The target is a SnoaL-like domain-containing protein from Bacteroidota, with this sequence: MKKLVLLSFAALLIMACQQKDTRYTQNSSEIDVVKKHIENYNTKNYDTSIMADTCKSYFNTKNKPILRKDIIAYHKANDANYTKRGFLSEDQEFEMVVTDNGETWVNAWLDWRATLKESGKVVDMPIHLTYRFIDGKIVREVGFWDPTEIVLALQEIEAQRNITVE

The starting binder is a nanobody: QVQLVESGGGVVQPGRSLRLSCAASGFTFSLALMGWYRQAPGKQRELVASISPSGGNTNYADSVKGRFTISRDNSKNTMYLQMNSLKPEDTAVYYCAKLLLLGPVEIALYWGQGTQVTVSS

Structure prediction before any mutation:
């Protein structure tokens, strides 16, 4: 009797210690989708099939999203400024959370590098991306980074072009 | 090479309408973020309106919201600005621009020659 009660108590403690927070993980199918999305960006293989038709991309903004039907054009327009660009394979970090309201989000911390075509300047910057998922599809893409170095570099190139035209 | 040619400017009385056109060549128009800027005498060039490659997103300066409408016809490589209820404050040279969206910033990479709009009684 005393040994059986002790074994039952020990089993309950083991089960309690093994209880995991199912609302946080660093391994999920949604994380794998985001990793593939990043690889597709790096290879310029723009595949929007992982995005819902209503997906909006908010890059450093709360109120000026890029629509799904414009996202490939957005990336191609930016690609024209670089001889190479992409997310570095080193130091990529990913997590998935489920919020109190049941929303599934994947968060990514990445390093981005590009070489400007016209100047040859190399720019490195960290980028934080986060993705909301519904039914295995991305419904919202949010990005934050400091665009200052790229903006200033592109504005200088534009200013030189206008001087030579005049 | 990128070419942007504005047309449709003129002299009109307050309350009237004008429609500007921008003919584009030298790039894939259907992939480009496009916009209209204006520069009044003694002022800095300012964004009036912008339109996404598909036409699905538009943005307007507060001073023109509800009066101006930006549009595009990708089959004709042409962008338009319908300007209704014109005011003397709308007097400016209007420029077509090819834009780049970089985060929250719209950068004008190429400009047209401009077309004059004068609103006076």
């Amino acid at each position: 009797m005393k040994k059986l009660v002790l074994l039952s108590f020990a089993a309950l403690l083991i089960m309690a210690c093994q209880q995991k927070d199912t609302r946080y993980t660093q391994n999920s199918s949604e994380i794998d989708v985001v990793k593939k999305h990043i690889e597709n960006y790096n290879t310029k293989n723009y595949d929007t099939s992982i995005m819902a038709d209503t997906c909006k991309s908010y890059f450093n903004t709360k109120n000026k999203p890029i629509l799904r039907k414009d996202i490939i054009a957005y990336h191609k327009a930016n690609d024209a400024n670089y001889t190479k660009r992409g997310f570095l394979s080193e130091d990529q970090e990913f997590e998935m959370v489920v919020t109190d309201n049941g929303e599934t989000w994947v968060n990514a911390w990445l390093d981005w590098r590009a070489t400007l075509k016209e100047s040859g300047k190399v720019v490195d910057m960290p980028i934080h991306l986060t993705y909301r998922f519904i039914d295995g599809k991305i419904v919202r893409e949010v990005g934050f980074w400091d665009p200052t170095e790229i903006v200033l570099a592109l504005q200088e190139i534009e200013a030189q072009r206008n001087i030579t035209v005049e | 090479q990128v070419q942007l040619v504005e047309s449709g400017g003129g002299v009109v009385q307050p309350g009237r309408s004008l429609r500007l056109s921008c003919a584009a060549s030298g790039f894939t128009f259907s992939l480009a973020l496009m916009g209209w800027y204006r520069q009044a005498p003694g002022k800095q060039r300012e964004l009036v309106a912008s339109i996404s490659p598909s036409g699905g997103n538009t943005n307007y300066a507060d001073s023109v919201k509800g009066r101006f409408t930006i549009s595009r016809d990708n089959s004709k490589n042409t962008m338009y600005l319908q300007m209704n209820s014109l005011k003397p404050e709308d007097t400016a040279v209007y420029y077509c621009a090819k834009l780049l969206l970089l985060g929250p910033v719209e950068i004008a990479l190429y400009w047209g020659q401009g077309t004059q709009v004068t609103v006076s009684s």

Residues are numbered sequentially along each chain, not by an antibody scheme. Every structure and every verdict on binding here comes from computation rather than experiment.

The site is largely helical. The binder's CDR1 and CDR2 meet the target around Asp70 and Ala73, while CDR3 spans the target's Tyr74, Ala77 and Asn78, a loop at Asn60, and a second helix carrying Val151, Glu158 and Arg161. Each variant is built on the running best, initially the starting design, and compared with it.

The first variant puts phenylalanine in place of both Gly56 in CDR2, which grazes the target's Leu67 and Lys69, and Tyr110 in CDR3, which rests against the target's Arg161. The predicted effect is negative. Phe56 packs against Lys69 and Phe110 stays on Arg161, so the contacts offer no clear explanation, and neither substitution can be singled out.

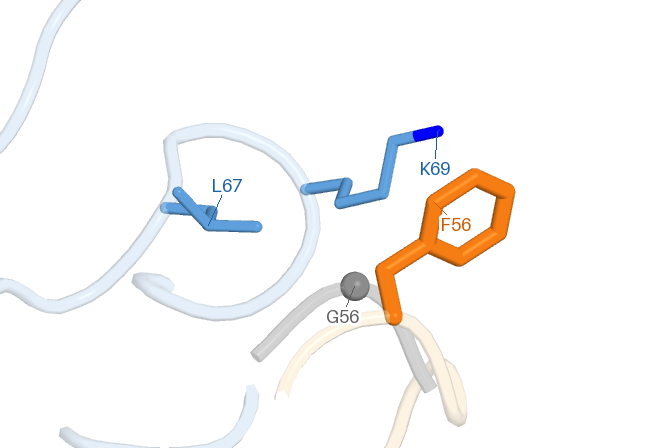
Phenylalanine in place of Gly56 near target Leu67 and Lys69, with the old side chain gray, the new one orange and target residues blue. Each close-up shows one of several predicted models, with close polar atoms joined by dashes; a bond that most other predictions lack is treated as absent in the text.

Next comes proline in place of Leu101, a CDR3 residue that packs against the target's Ile66 and Tyr74 and hydrogen-bonds to Asn78 through its backbone. The modelled interface deteriorates sharply, and no reliable pose emerges. Proline lacks an amide hydrogen, restricts the backbone and has less reach than leucine, so it may upset both kinds of contact.

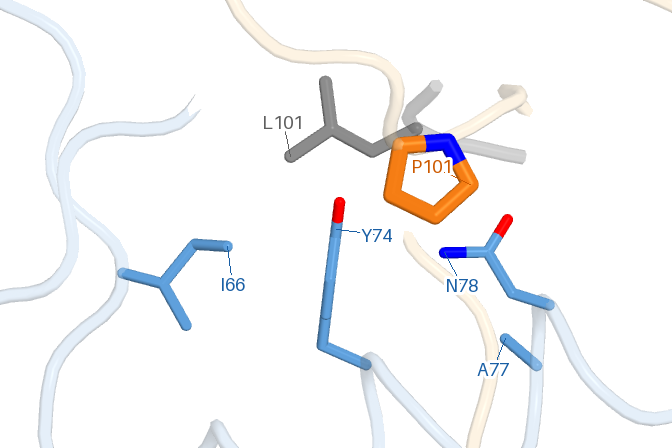
Proline in place of Leu101, with target Ile66, Tyr74, Ala77 and Asn78.

In CDR2, Asn57 hydrogen-bonds to the backbone of the target's Pro65 and lies against Leu67. Serine in its place is expected to help, and this variant becomes the running best. Ser57 only brushes the target, but farther away the binder's Tyr110 and Trp111 gain hydrogen bonds to target Arg161 and Asn162, respectively. A shorter side chain may let the whole binder settle differently.

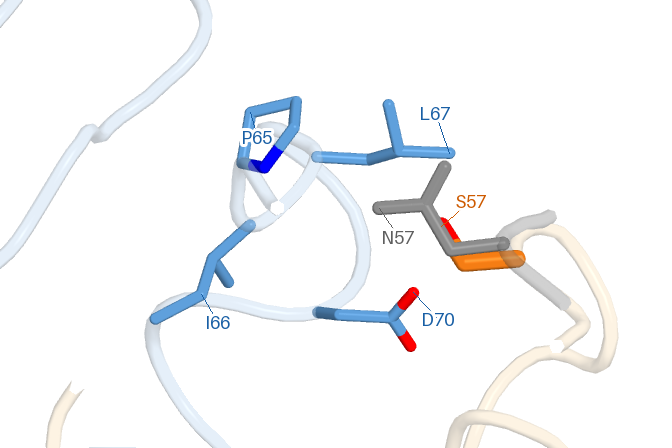
Serine in place of Asn57, with target Pro65, Ile66, Leu67 and Asp70.

Glycine in place of Leu100 alters a CDR3 position that sits against the target's Ala77 and Asn78. The substitution is computed to be strongly unfavorable, and the binder cannot be placed with confidence. Removing the side chain probably costs nonpolar packing while making the loop more flexible.

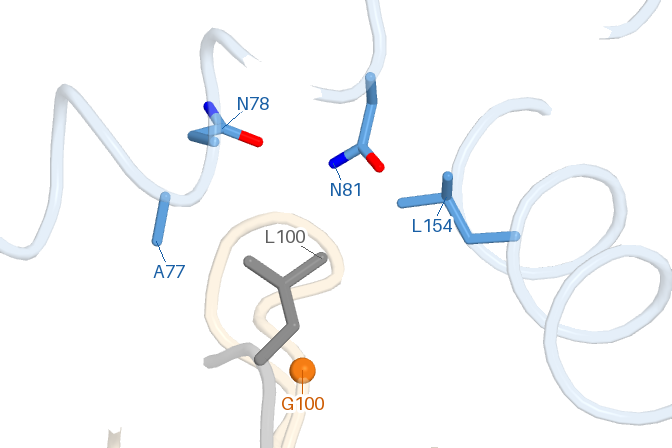
Glycine in place of Leu100, with target Ala77, Asn78, Asn81 and Leu154.

Later in CDR3, a variant tries isoleucine in place of Leu109, which in the running best only skims the target's Leu154, Glu158 and Arg161. This is expected to hurt. Ile109 makes a backbone hydrogen bond to Arg161, but the bonds from binder Tyr110 to Arg161 and from Trp111 to Asn162 disappear. Branching close to the backbone may shift these neighbors.

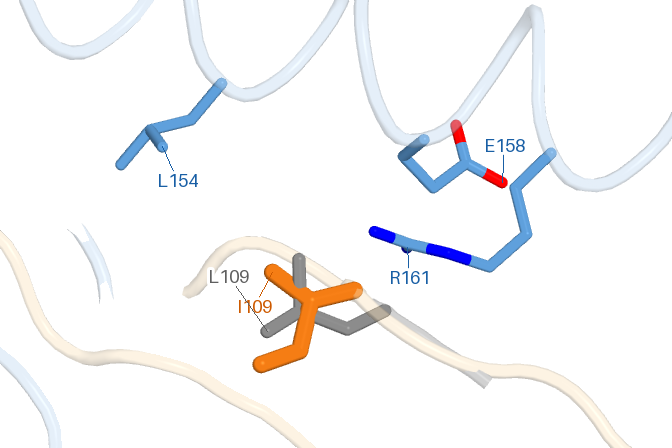
Isoleucine in place of Leu109, with target Leu154, Glu158 and Arg161.

The following variant combines valine in place of Leu33, a CDR1 residue with no steady target contact, and proline in place of Ala108, a CDR3 residue that grazes the target's Glu158. The modelled interface improves greatly, and both substitutions are carried forward. Neither position changes its own contacts. Instead, the binder's Gly103 gains a backbone hydrogen bond to target Tyr74 and its Pro104 reaches Thr61, although Trp111 loses its bond to Asn162. Proline may stiffen CDR3 in a useful shape, or valine may adjust packing within the binder; their contributions cannot be separated.

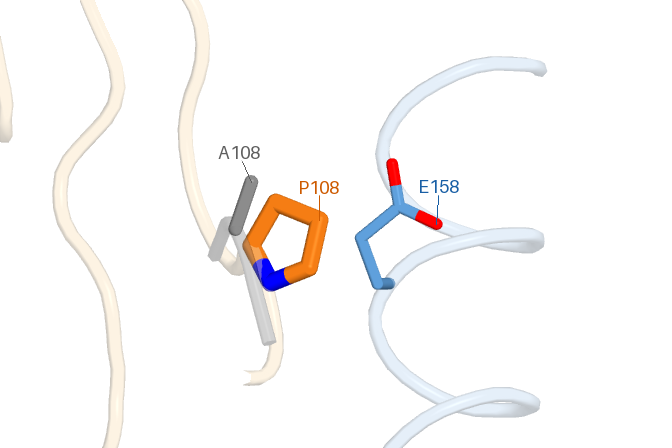
Proline in place of Ala108, with target Glu158.

Pro104, in the middle of CDR3, now lies against the target's Asn60 and Thr61. With alanine in its place the predicted effect is positive, giving a new running best. Ala104 keeps that packing and adds a backbone-to-backbone hydrogen bond with the target's strand residue Phe59, while binder Val105 meets target Val151. The likely reason is that alanine supplies the amide hydrogen that proline lacks.

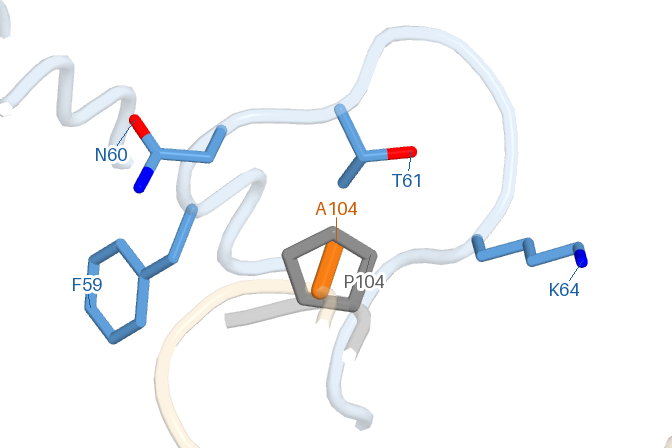
Alanine in place of Pro104, with target Phe59, Asn60, Thr61 and Lys64.

Tyrosine in place of Ile107 changes a CDR3 residue that rests on the target's Val151. It is expected to hurt considerably. Tyr107 packs against the target's Leu154, Gln155 and Glu158, with hydrogen bonds to Glu158 and the Gln155 backbone. However, binder Leu100 moves from target Ala77 and Asn78 to Asn81 and Leu154, and Leu101 leaves Ile66. The ring seems to win local contacts by displacing more valuable ones.

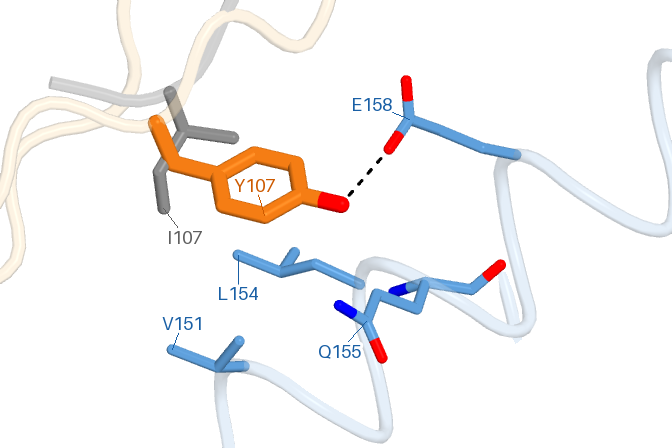
Tyrosine in place of Ile107, with target Val151, Leu154, Gln155 and Glu158.

Another variant has tryptophan in place of Leu101, the residue that contacts the target's Ile66, Tyr74 and Asn78. The predicted effect is strongly negative. Trp101 keeps those contacts, but binder Pro53 comes off target Asp70 and Leu100 comes off Ala77 and Asn78, as CDR3 gains packing along the second helix. The bulky indole probably pushes the binder out of position.

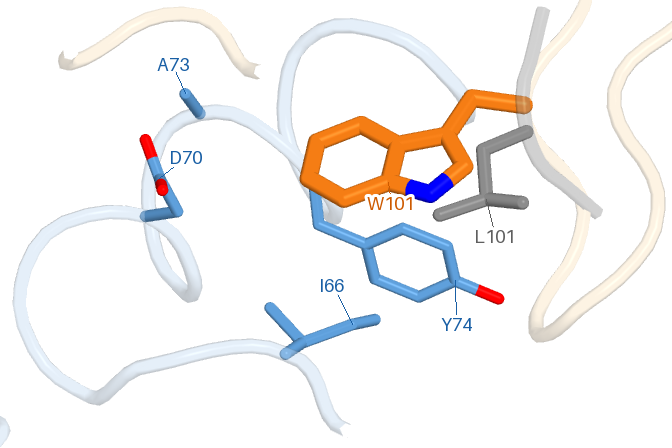
Tryptophan in place of Leu101, with target Ile66, Asp70, Ala73 and Tyr74.

With tryptophan in place of Ile107, beside the target's Val151, the modelled interface deteriorates severely. No dependable pose is available to inspect. Taken with the tyrosine result, this suggests that the position has too little room for a large aromatic ring.

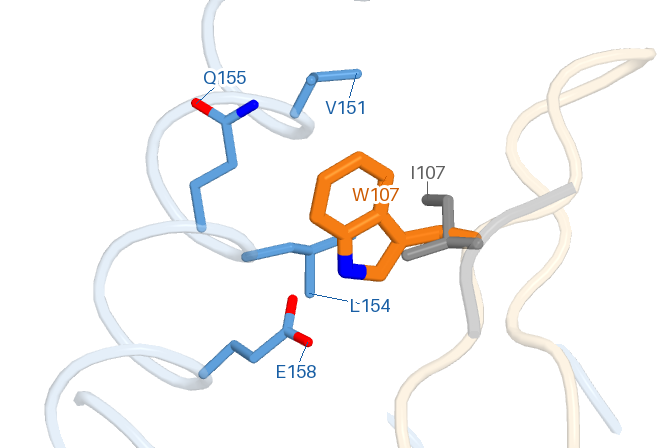
Tryptophan in place of Ile107, with target Val151, Leu154, Gln155 and Glu158.

Arginine in place of Leu109 is then paired with phenylalanine in place of Tyr110. In the running best both original residues hydrogen-bond to the target's Arg161, Leu109 through its backbone, and Tyr110 also packs against it. The pair is computed to be highly unfavorable. Arg109 forms a salt bridge with target Glu158, but Phe110 has no lasting contact, and the binder's Leu100 and Leu101 lose Ala77 and Ile66, respectively. The new charge pair apparently cannot offset these losses, though either substitution could cause them.

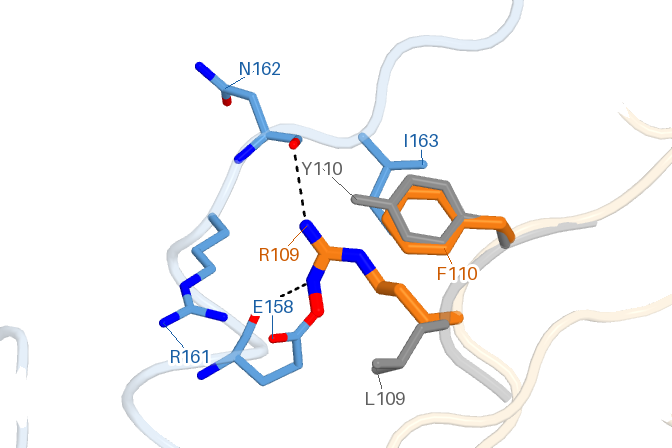
Arginine in place of Leu109 and phenylalanine in place of Tyr110, with the old binder laid onto the new pose beside target Glu158, Arg161, Asn162 and Ile163.

Back in CDR2, threonine goes in place of Ser57, which lightly touches the target's Pro65, Leu67 and Asp70. The predicted effect is about neutral, and serine stays. Thr57 makes the same faint contacts, suggesting that either short hydroxyl side chain fits.

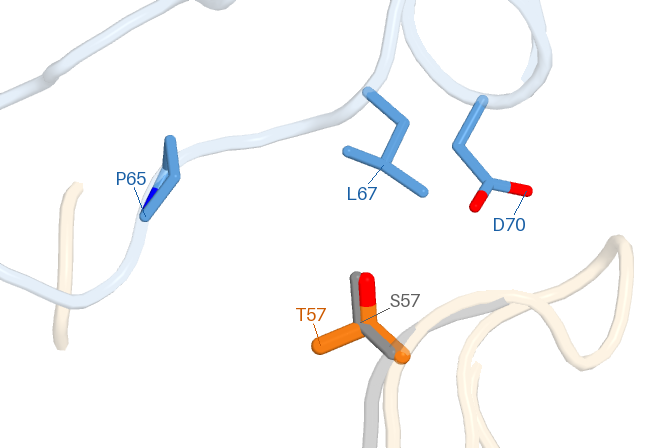
Threonine in place of Ser57, with target Pro65, Leu67 and Asp70.

Valine in place of Leu101 shortens the side chain lying against the target's Ile66 and Tyr74. This is computed to be unfavorable. Val101 retains Tyr74 and the backbone bond to target Asn78 but no longer reaches Ile66. Leucine appears long enough to touch both partners without the disruptive bulk of tryptophan.

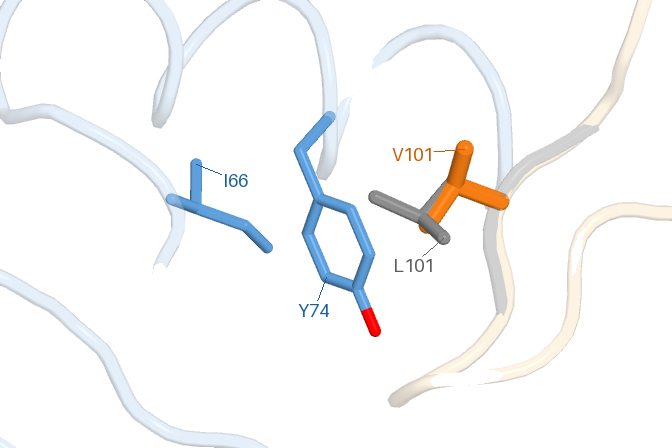
Valine in place of Leu101, with target Ile66 and Tyr74.

The next variant carries tryptophan in place of Asn59 in CDR2, which brushes the target's Lys64, and tyrosine in place of Gly103, whose backbone bonds to the target's Tyr74. Together they are expected to hurt substantially. Trp59 packs against Lys64, and Tyr103 against target Asn60, Trp145, Pro147 and Ile150. Yet the bond to Tyr74 is gone, as is the one between binder Ala104 and target Phe59. Glycine may permit the loop shape those bonds need, but its role is not isolated here.

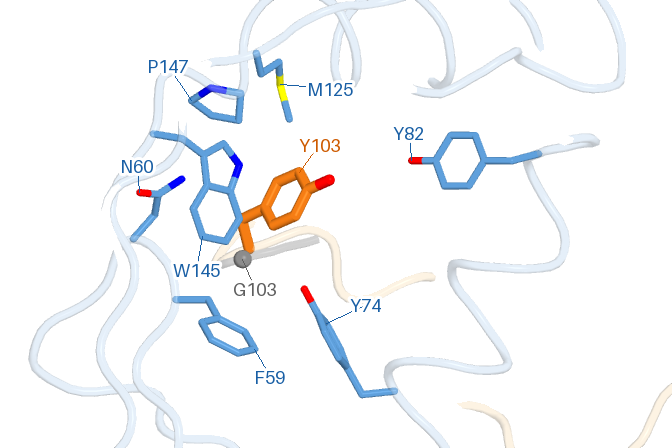
Tyrosine in place of Gly103, with target Phe59, Asn60, Tyr74, Tyr82, Met125, Trp145 and Pro147.

Phenylalanine in place of Leu101, at the target's Ile66, Tyr74 and Asn78, comes with valine in place of Ile107, at the target's Val151. The modelled interface deteriorates markedly. Both positions keep their packing partners, but the backbone bonds from binder positions 101 and 103 vanish, Leu100 leaves target Ala77, and Val105 leaves Val151. Crowding by the ring would agree with the tryptophan result at 101, although valine may contribute.

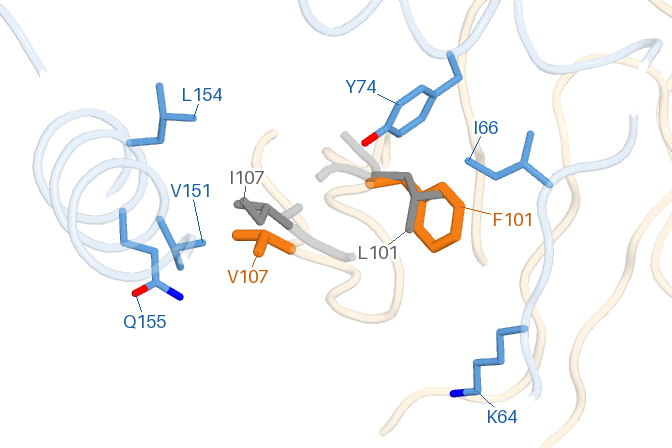
Phenylalanine in place of Leu101 and valine in place of Ile107, with target Lys64, Ile66, Tyr74, Val151, Leu154 and Gln155.

In CDR1, serine in place of Ala32 changes a residue with no persistent target contact. The modelled interface is essentially unchanged, so alanine is kept. Ser32 makes no steady contact either, which probably explains why the hydroxyl matters little.

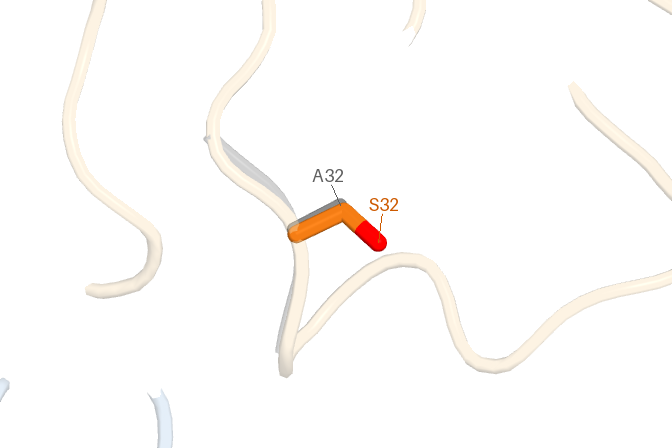
Serine in place of Ala32, with no target residue near enough to draw.

Leucine in place of Ser52, a CDR2 residue that hydrogen-bonds to the target's Asp70, is combined with tyrosine in place of Leu100, which sits on the target's Ala77 and Asn78. The predicted effect is negative by a wide margin. Leu52 cannot make serine's side-chain bond, and Tyr100 lies on target Asn81 and Leu154 instead. The binder's Ser57 picks up a bond to Asp70, but its Leu31, Pro53 and Ser54 all lose packing. Either larger side chain could be loosening the fit along this helix.

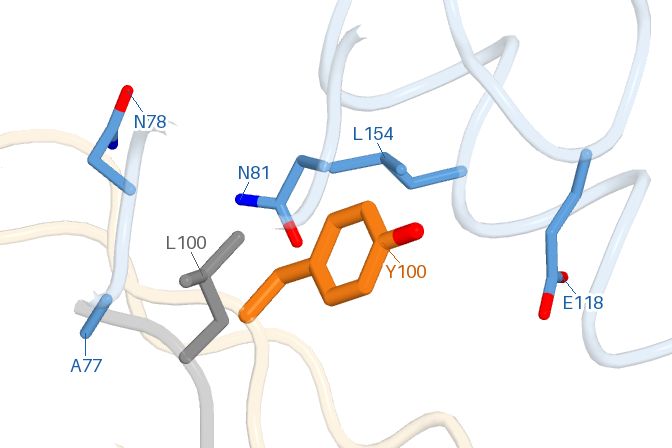
Tyrosine in place of Leu100, with target Ala77, Asn78, Asn81, Glu118 and Leu154.

The best design overall has valine in place of Leu33, serine in place of Asn57, alanine in place of Pro104 and proline in place of Ala108. Its interface is modelled with confidence and is computed to be far more favorable than that of the start.

Its sequence is: QVQLVESGGGVVQPGRSLRLSCAASGFTFSLAVMGWYRQAPGKQRELVASISPSGGSTNYADSVKGRFTISRDNSKNTMYLQMNSLKPEDTAVYYCAKLLLLGAVEIPLYWGQGTQVTVSS

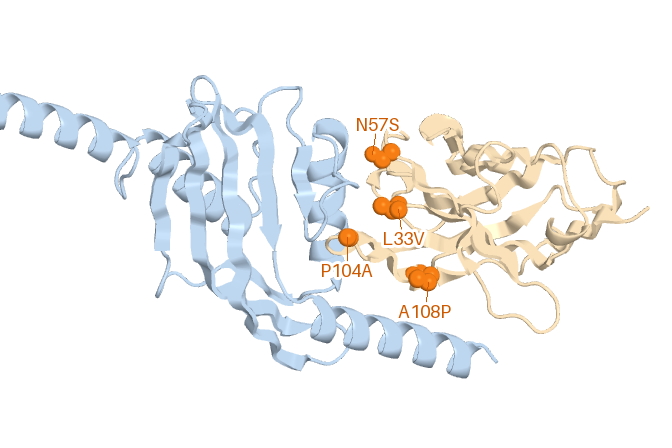
The whole final complex, with the target pale blue, the binder pale orange and the side chains that differ from the start as orange spheres.

Against this target, the predictions favor a CDR3 that combines medium-sized aliphatic side chains with backbone hydrogen bonds. On the binder, Leu100 fits the target's Ala77 and Asn78, Leu101 spans Ile66 and Tyr74, Leu102 covers Pro147 and Ile150, and Val105 and Ile107 share Val151. The backbones of binder Leu101, Gly103 and Ala104 bond to target Asn78, Tyr74 and Phe59, respectively, with the binder's Val33 and Pro108 favored as a pair.

On either side, the preferred contacts are mostly polar. The binder's Ser52 and Ser54 engage the target's Asp70, with serine or threonine nearby at position 57. Its Tyr110 and Leu109 backbone hold target Arg161, and its framework Trp111 bonds to Glu158.

The predictions argue against glycine at binder position 100, proline at 101 or 104, a shorter or much bulkier side chain at 101, and large aromatics at 107. They also disfavor added contacts, even hydrogen bonds or a salt bridge, that come at the expense of the packing of Leu100 and Leu101 or the backbone bonds of CDR3.